The site on the target, a DUF7674 family protein from Enterobacterales, is mostly helical and mixes acidic side chains with aliphatic and aromatic ones. A binder has to cover the greasy patches without leaving nearby charges stranded.

Target: MLSDDFLMRQSLLFSLVGKALVNQLASLNHSEKSALFQHIETGMRSDNDELATAVATGLVESLVTASDENESVWKEIEAYLHVESKKHALAWKNFGQ

Starting nanobody: QVQLVESGGGLVQAGGSLRLSCAASGRIFIGAAVGWFRQAQGKEREFVATILLFRGPTYYTNSVKGRFTISRDDATNTVYLQMNSLKPEDTAIYYCAATQLGAGIYINDESSYDYWGQGTQVTVSS

Computed backbone of the complex, before any changes:
Amino acid sequence: MLSDDFLMRQSLLFSLVGKALVNQLASLNHSEKSALFQHIETGMRSDNDELATAVATGLVESLVTASDENESVWKEIEAYLHVESKKHALAWKNFGQ
Amino acid sequence: QVQLVESGGGLVQAGGSLRLSCAASGRIFIGAAVGWFRQAQGKEREFVATILLFRGPTYYTNSVKGRFTISRDDATNTVYLQMNSLKPEDTAIYYCAATQLGAGIYINDESSYDYWGQGTQVTVSS
């Protein structure tokens, strides 16, 4: 049985990855960015619901949060996001709308 | 703004069932966590159950596992709490709550939730 804390620990770890990615974005070349965002999309599409949920709620949401104060960084992230990860990021950005 | 409205509370005998509903009177919830908390007279409000709207994982406090089921109807943007095998200790005001889920959020902590309903009374008689 999964504890009530399980998703939160995975989500926290993935959120740290998302923050690190935003902080290091300028040091990555196009090929590196493309590969990383493809891996993110693969996680979002995973048949393992726990993994996909952790990627969505931790990693993808932290990309939005960490880029909130810099429109040019957000626009670059948006351009690299694939279908499912972009859909989730935009939905999260518009929460309560 | 998002406003949450609970319904479905009432008086029921021990062993009975109730279904609570939580409807948003506003925009659609996307990428959110929606949950139920309850407060018995003289006690602190406590976590009952939460559903994540992305893919629908559910979480429950131990005392309700196997008896309560949280679910969502996407067509009506409504979250339900089906409460079976009710006990007198389930008597409380039940509140619906919603939040974005992000880093540092604990789904069982009421301070993590941004939107709250006004509550619906559930009373279970012996």
């Amino acid at each position: 049985m999964l504890s009530d804390d399980f998703l939160m620990r995975q989500s926290l770890l993935f959120s740290l990855v998302g923050k690190a990615l935003v902080n290091q974005l300028a040091s990555l070349n196009h090929s590196e960015k493309s590969a990383l965002f493809q891996h993110i999309e693969t996680g979002m599409r995973s048949d393992n619901d726990e993994l996909a949920t952790a990627v969505a709620t931790g990693l993808v949401e932290s990309l939005v949060t960490a880029s909130d104060e810099n429109e040019s960084v957000w626009k670059e992230i948006e351009a690299y996001l694939h279908v499912e990860s972009k859909k989730h990021a935009l939905a999260w950005k518009n929460f309560g709308q | 703004q998002v406003q949450l409205v609970e319904s479905g509370g009432g008086l029921v005998q021990a062993g009975g069932s109730l279904r609570l509903s939580c409807a948003a009177s506003g925009r659609i919830f996307i990428g959110a966590a929606v949950g139920w908390f309850r407060q018995a007279q003289g006690k602190e409000r406590e976590f009952v159950a939460t559903i994540l709207l992305f893919r629908g994982p559910t979480y429950y406090t131990n005392s309700v596992k196997g008896r309560f089921t949280i679910s969502r109807d996407d067509a009506t943007n409504t979250v339900y709490l089906q409460m079976n095998s009710l006990k007198p200790e389930d008597t409380a005001i039940y509140y619906c709550a919603a939040t974005q889920l992000g880093a540092g959020i604990y789904i069982n902590d009421e301070s993590s939730y941004d939107y709250w309903g006004q509550g619906t009374q559930v009373t279970v008689s012996s």

All structures and binding outcomes here were predicted by computer, not measured. Numbering is sequential along each chain, not an antibody scheme, and residues are the nanobody's unless marked as the target's. Each round mutated the template, the best design up to that point.

## Round 1: I30E, R55S

With I30E and R55S, the modelled interface deteriorated, and no reliable pose emerged. I30 in CDR1 had packed against target A91. R55 in CDR2 had formed a salt bridge with target D49 and hydrogen bonds to the backbone of target M44 and S46, which serine is probably too short to reach. Either mutation could have been responsible.

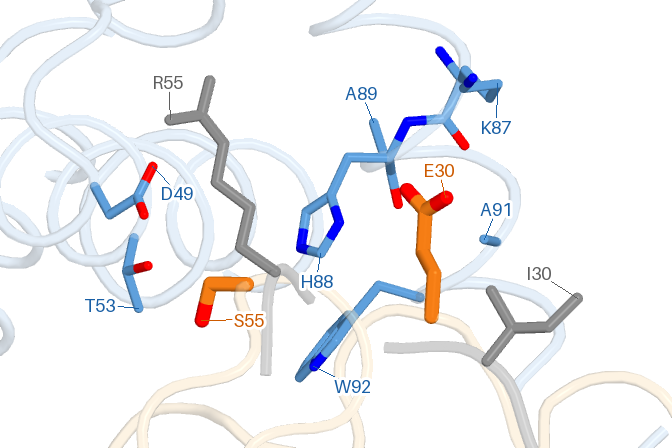
R55S and I30E laid onto the earlier pose near target D49 and A91, with old side chains gray, new ones orange and target residues blue. Only one of the repeated predictions is pictured each time, with dashes for its possible hydrogen bonds; a bond that most other predictions lack is treated as absent in the text.

## Round 2: R27K, F54H

R27K with F54H was predicted to destabilize the complex, and the pose became uncertain. R27 in CDR1 had touched target Q97, while F54 in CDR2 lay against target M44, A52, T53, A56 and H88. Histidine may be too polar for that patch, though its effect was not isolated.

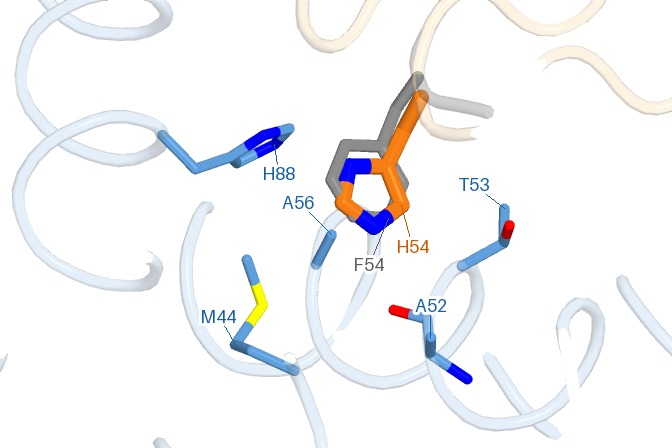
F54H among target M44, A52, T53, A56 and H88.

## Round 3: R55F, Q100G

Combining R55F and Q100G worsened the modelled interface and left no dependable pose. Q100 in CDR3 had packed on target W92 and F95 and hydrogen-bonded to the backbone of the former. Neither replacement could supply the original side-chain hydrogen bonds.

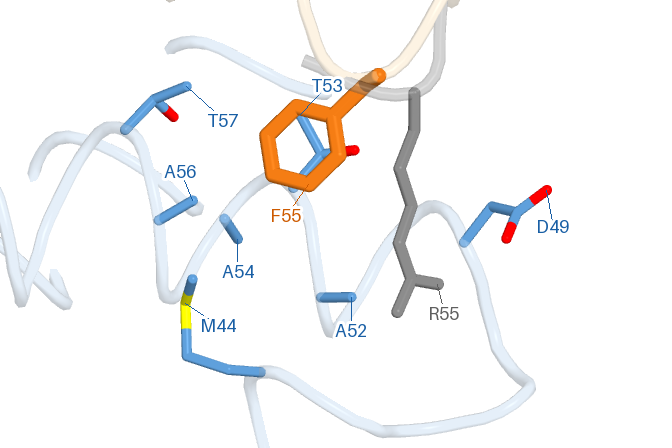
R55F laid onto the earlier pose near target M44, D49 and A52.

## Round 4: R27W, G31R

R27W plus G31R was predicted to be destabilizing, and the nanobody could not be placed reliably. G31 in CDR1 had only grazed target E61, H88 and W92. Arginine might have lacked room there, or tryptophan might have fitted poorly near target Q97.

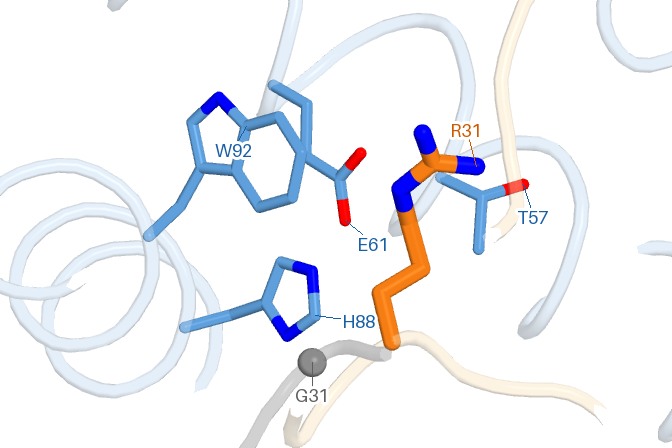
G31R near target E61, H88 and W92.

## Round 5: R55A, Y106L

The modelled interface deteriorated under R55A and Y106L, without a settled pose. Y106 in CDR3 had no consistent target contact, so losing R55's polar bonds is the likelier, unproven cause.

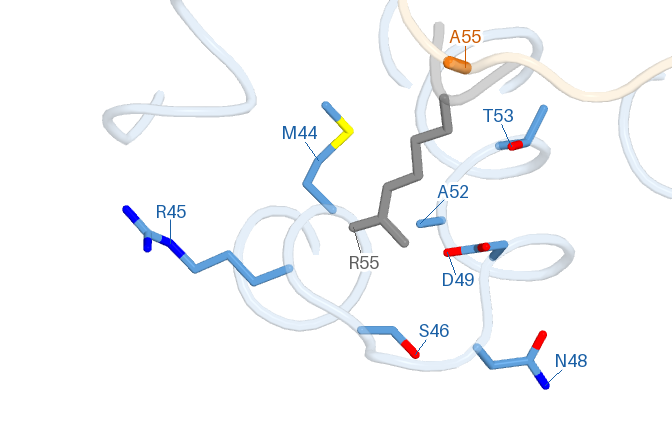
R55A laid onto the earlier pose near target M44, S46 and D49.

## Round 6: L52I

L52I was predicted to stabilize the complex and became the template. In CDR2, leucine had only brushed target T53, whereas isoleucine packed against it and target L7. The pose shifted: R27 met target F95, and F29 in CDR1 met target H88 and W92. Packing was lost between V2 and target G96, R55 and target A52, and Q100 and target W92. Branching closer to the backbone may have seated the loop better.

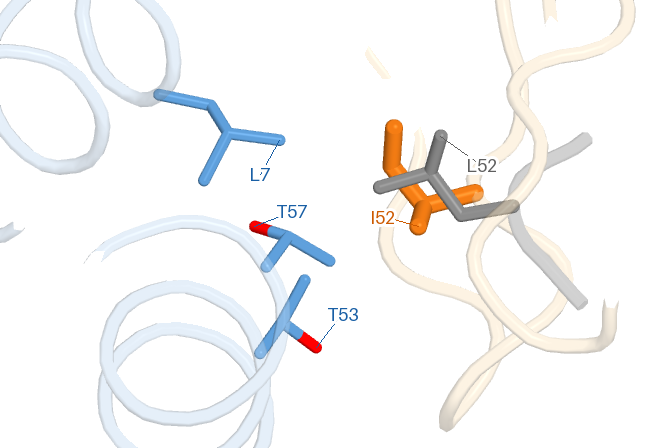
L52I with target L7, T53 and T57.

## Round 7: I28T

I28T made the modelled interface worse and the pose unreliable. I28 in CDR1 had scarcely reached target F95, so its contacts offer little explanation.

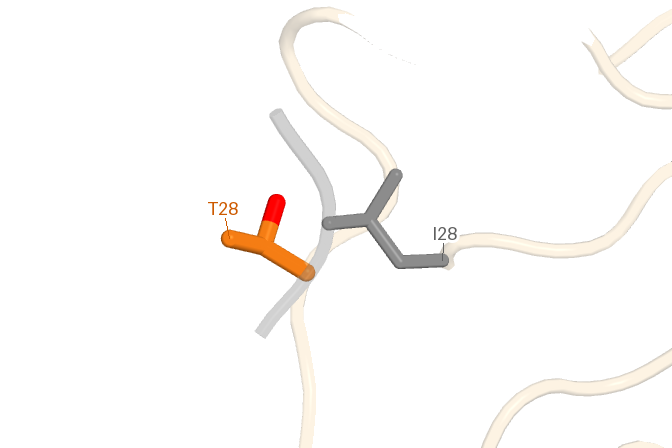
I28T laid onto the earlier pose, with no target residue close enough to draw.

## Round 8: F54L

F54L was predicted to destabilize the complex greatly, leaving no clear pose. F54 had covered target M44, A52, T53, A56 and H88, and its backbone had hydrogen-bonded to target T53. Leucine is also hydrophobic, suggesting that the ring's size and flat shape mattered.

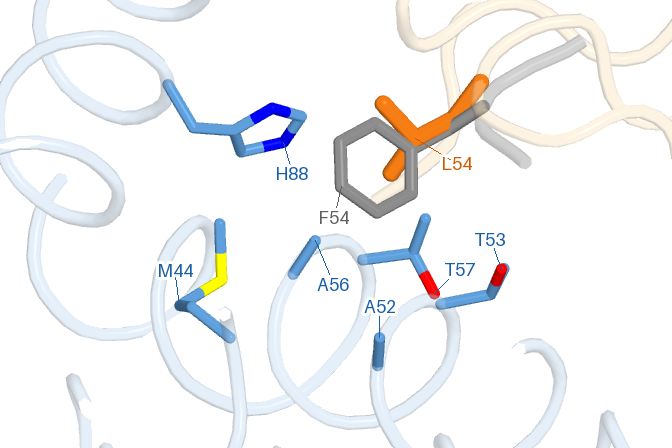
F54L among target M44, A52, T53, A56 and H88.

## Round 9: F29Q, Y59F

After F29Q and Y59F, the modelled interface deteriorated sharply and the pose was unresolved. F29 had packed against target H88, A91, W92 and F95, an aromatic-rich patch that probably suits glutamine poorly. Y59 in CDR2, which lay on target L7, lost only its hydroxyl, but the effects cannot be separated.

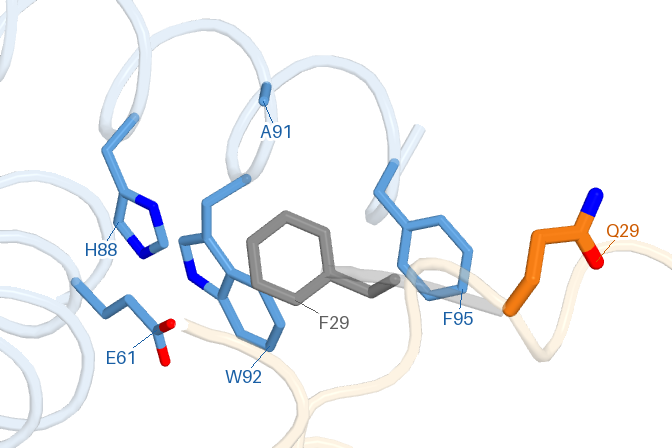
F29Q laid onto the earlier pose near target H88, A91, W92 and F95.

## Round 10: F54Y, L101A

F54Y with L101A improved the modelled interface, and both entered the template. Tyrosine kept the backbone hydrogen bond and the packing on target T53, A56 and H88, but left target M44 and A52. In CDR3, A101 packed on target W92, which leucine had only skimmed.

R55 regained target A52, and hydrogen bonds appeared from the G102 backbone to target S11 and from Y106 to target D5. The smaller alanine may have let CDR3 settle closer, although neither mutation was tested alone.

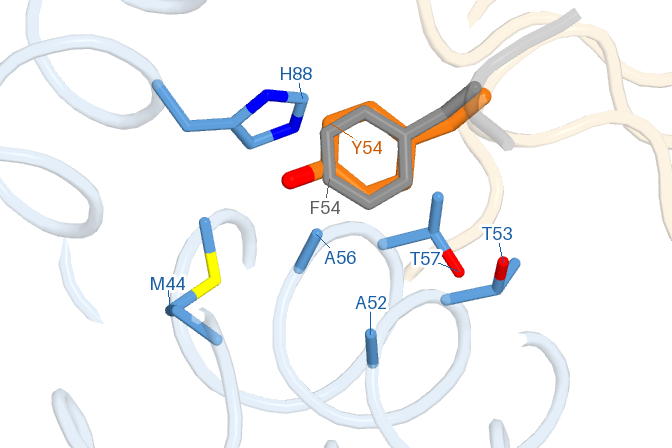
F54Y among target M44, A52, T53, A56 and H88.

## Round 11: R55F

R55F alone was predicted to be strongly destabilizing, and no trustworthy pose remained. Phenylalanine can neither pair with target D49 nor donate side-chain hydrogen bonds to the backbone of target M44 and S46, so these bonds probably helped anchor the nanobody.

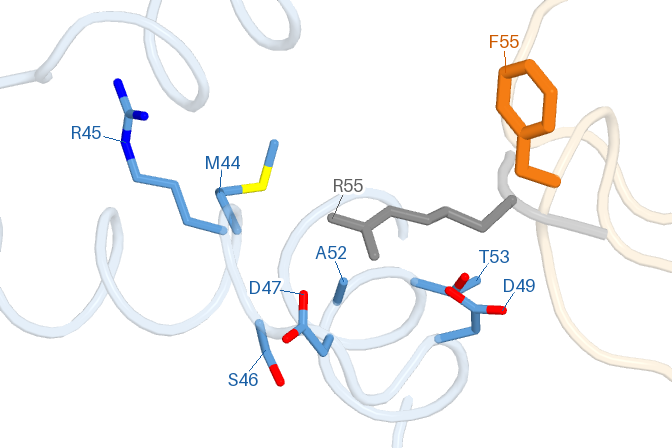
R55F laid onto the earlier pose near target M44, S46 and D49.

## Round 12: R55N

R55N caused a large deterioration in the modelled interface. Asparagine made only glancing contact with target D49, A52 and T53. Arginine's salt bridge and hydrogen bonds disappeared, as did the bond from Y106 to target D5. Polarity was apparently insufficient without arginine's reach and charge.

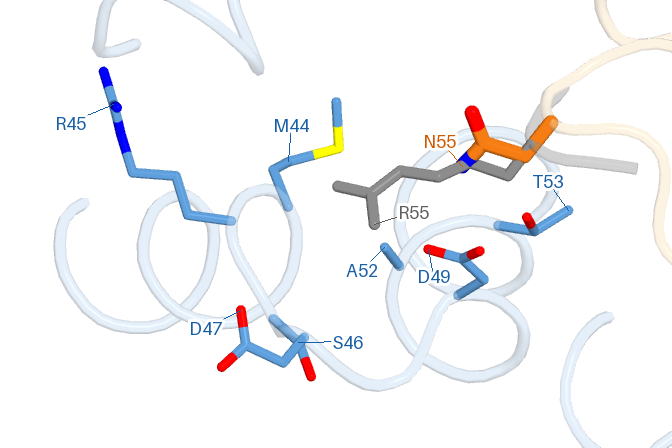
R55N near target D49, A52 and T53.

## Round 13: R27V

The prediction for R27V was a less stable complex. Valine still packed on target F95 but could not make arginine's hydrogen bond to its backbone, a plausible cause. Framework F47 also left target M8, and G102 lost its bond to target S11.

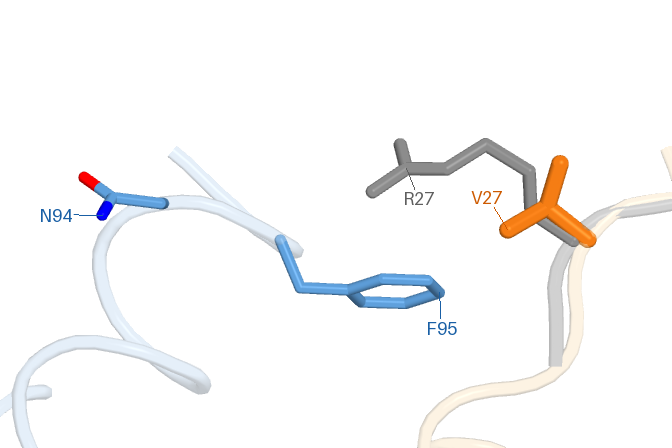
R27V beside target N94 and F95.

## Round 14: P57G

With P57G, the modelled interface deteriorated severely and the pose became doubtful. P57 in CDR2 had packed on target T53. Glycine removes that ring and frees the backbone, which may have loosened the loop carrying Y54 and R55.

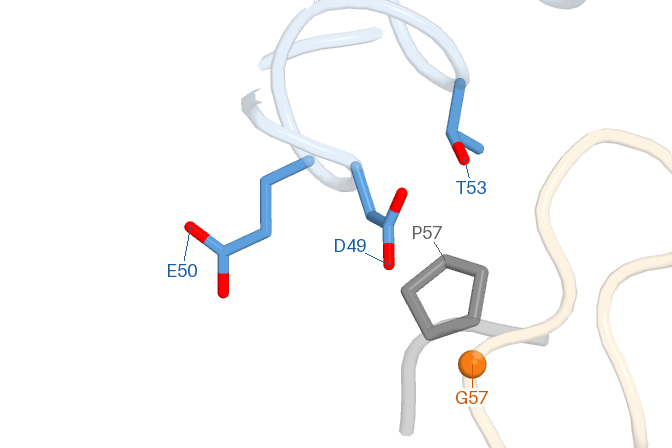
P57G near target D49, E50 and T53.

## Round 15: I107Q

I107Q improved the modelled interface and was carried forward. Glutamine at this CDR3 position packed on target M8, as isoleucine had, and Y59 gained contact with target D4. The contacts do not clearly explain the improvement.

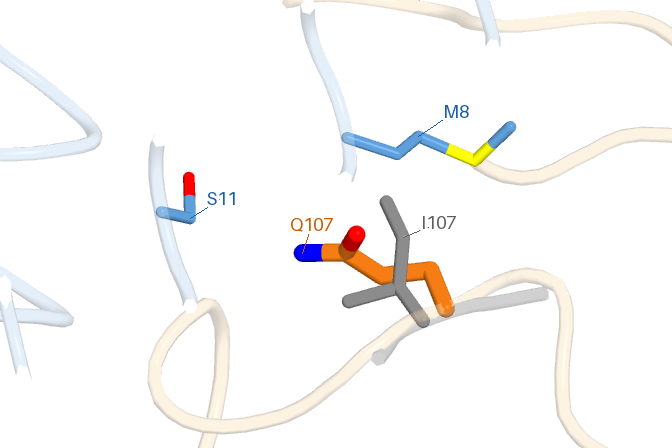
I107Q beside target M8 and S11.

## Round 16: P57Y, G104S

Together, P57Y and G104S were predicted to destabilize the complex. Tyrosine traded proline's contact with target T53 for target L7, D49 and E50. In CDR3, where glycine had hardly touched the target, S104 packed on target L7 and hydrogen-bonded to target S11 and T57.

However, F47 left target M8, and backbone hydrogen bonds were lost from Y54 to target T53 and from framework Y60 to target D4. The new contacts seem not to have repaid those losses.

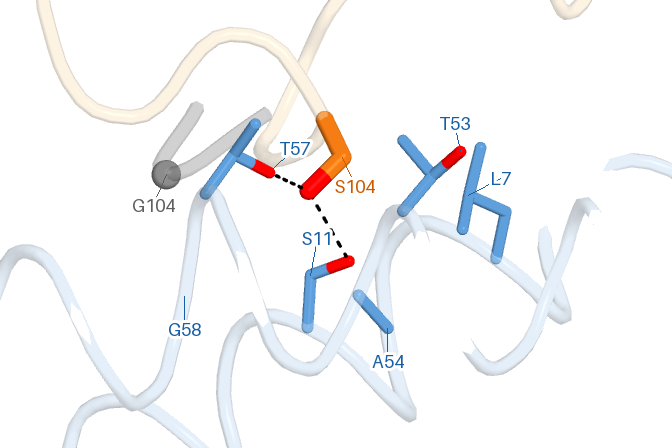
G104S near target L7, S11 and T57, with the old binder laid onto the new pose.

## Round 17: I28W

I28W left the modelled interface far worse. Like isoleucine, tryptophan only grazed target F95, but neighbouring R27 lost its hydrogen bond to that residue's backbone. The bulky ring may have disturbed CDR1.

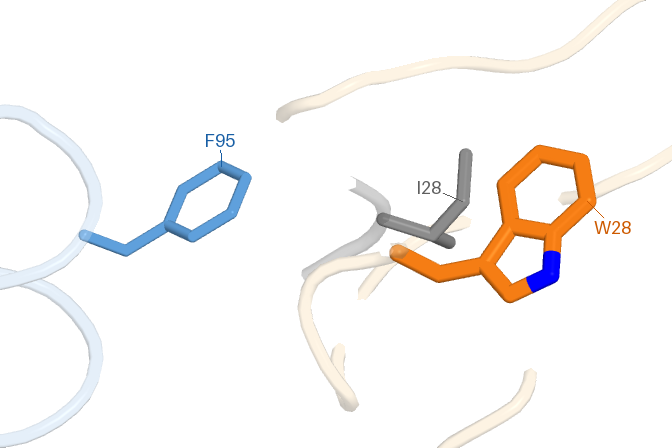
I28W near target F95.

## Round 18: Y54T

For Y54T, the prediction was a much less stable complex with no secure pose. Tyrosine had spanned target T53, A56, T57 and H88, a surface probably too broad for threonine.

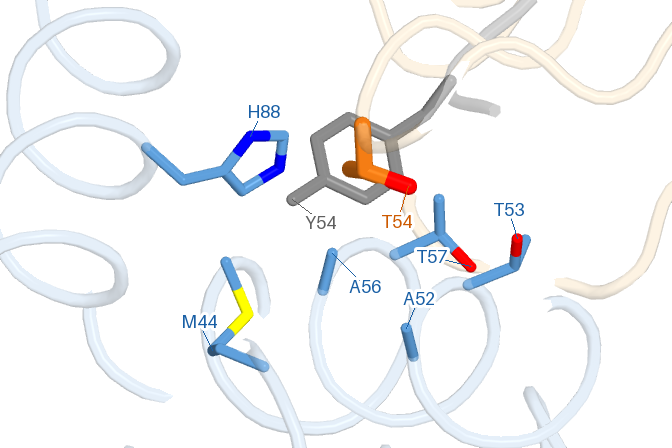
Y54T among target T53, A56, T57 and H88.

## What the target wants

The best design came from round 15 and carried L52I, F54Y, L101A and I107Q. Its modelled interface was confidently placed and far better than the starting one.

Final nanobody: QVQLVESGGGLVQAGGSLRLSCAASGRIFIGAAVGWFRQAQGKEREFVATIILYRGPTYYTNSVKGRFTISRDDATNTVYLQMNSLKPEDTAIYYCAATQAGAGIYQNDESSYDYWGQGTQVTVSS

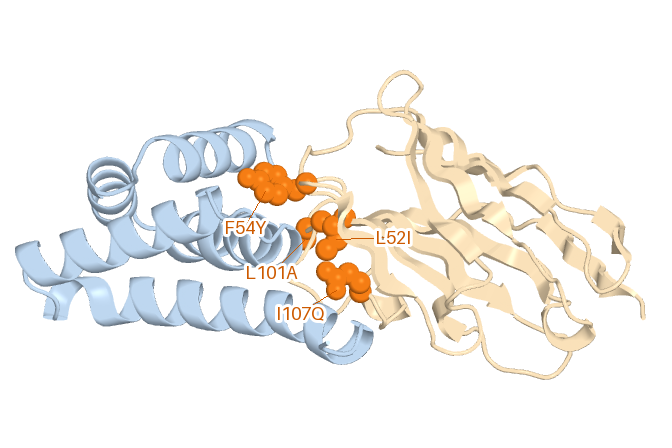
The final complex, with the target pale blue, the binder pale orange and side chains differing from the start as orange spheres.

In CDR2, the predictions favored arginine at 55, reaching target D49 and the backbone of target M44 and S46, and tyrosine or phenylalanine at 54, covering target T53, A56 and H88. Isoleucine at 52 and proline at 57 suited the surface around target T53.

In CDR1, they favored keeping R27 bonded to the backbone of target F95, with isoleucine at 28. F29 covered the aromatic patch around target W92, though it was never mutated alone. In CDR3, they favored glutamine over isoleucine at 107, and alanine at 101 in combination with Y54. Target M8 was covered by F47, Y59, Y106, Q107 and N108, while Y106 hydrogen-bonded to target D5 and framework K65 formed a salt bridge with target D4.

The predictions argued against neutral residues at 55, small or aliphatic ones at 54, glycine at 57, valine at 27, and threonine or tryptophan at 28, even though that position scarcely met the target.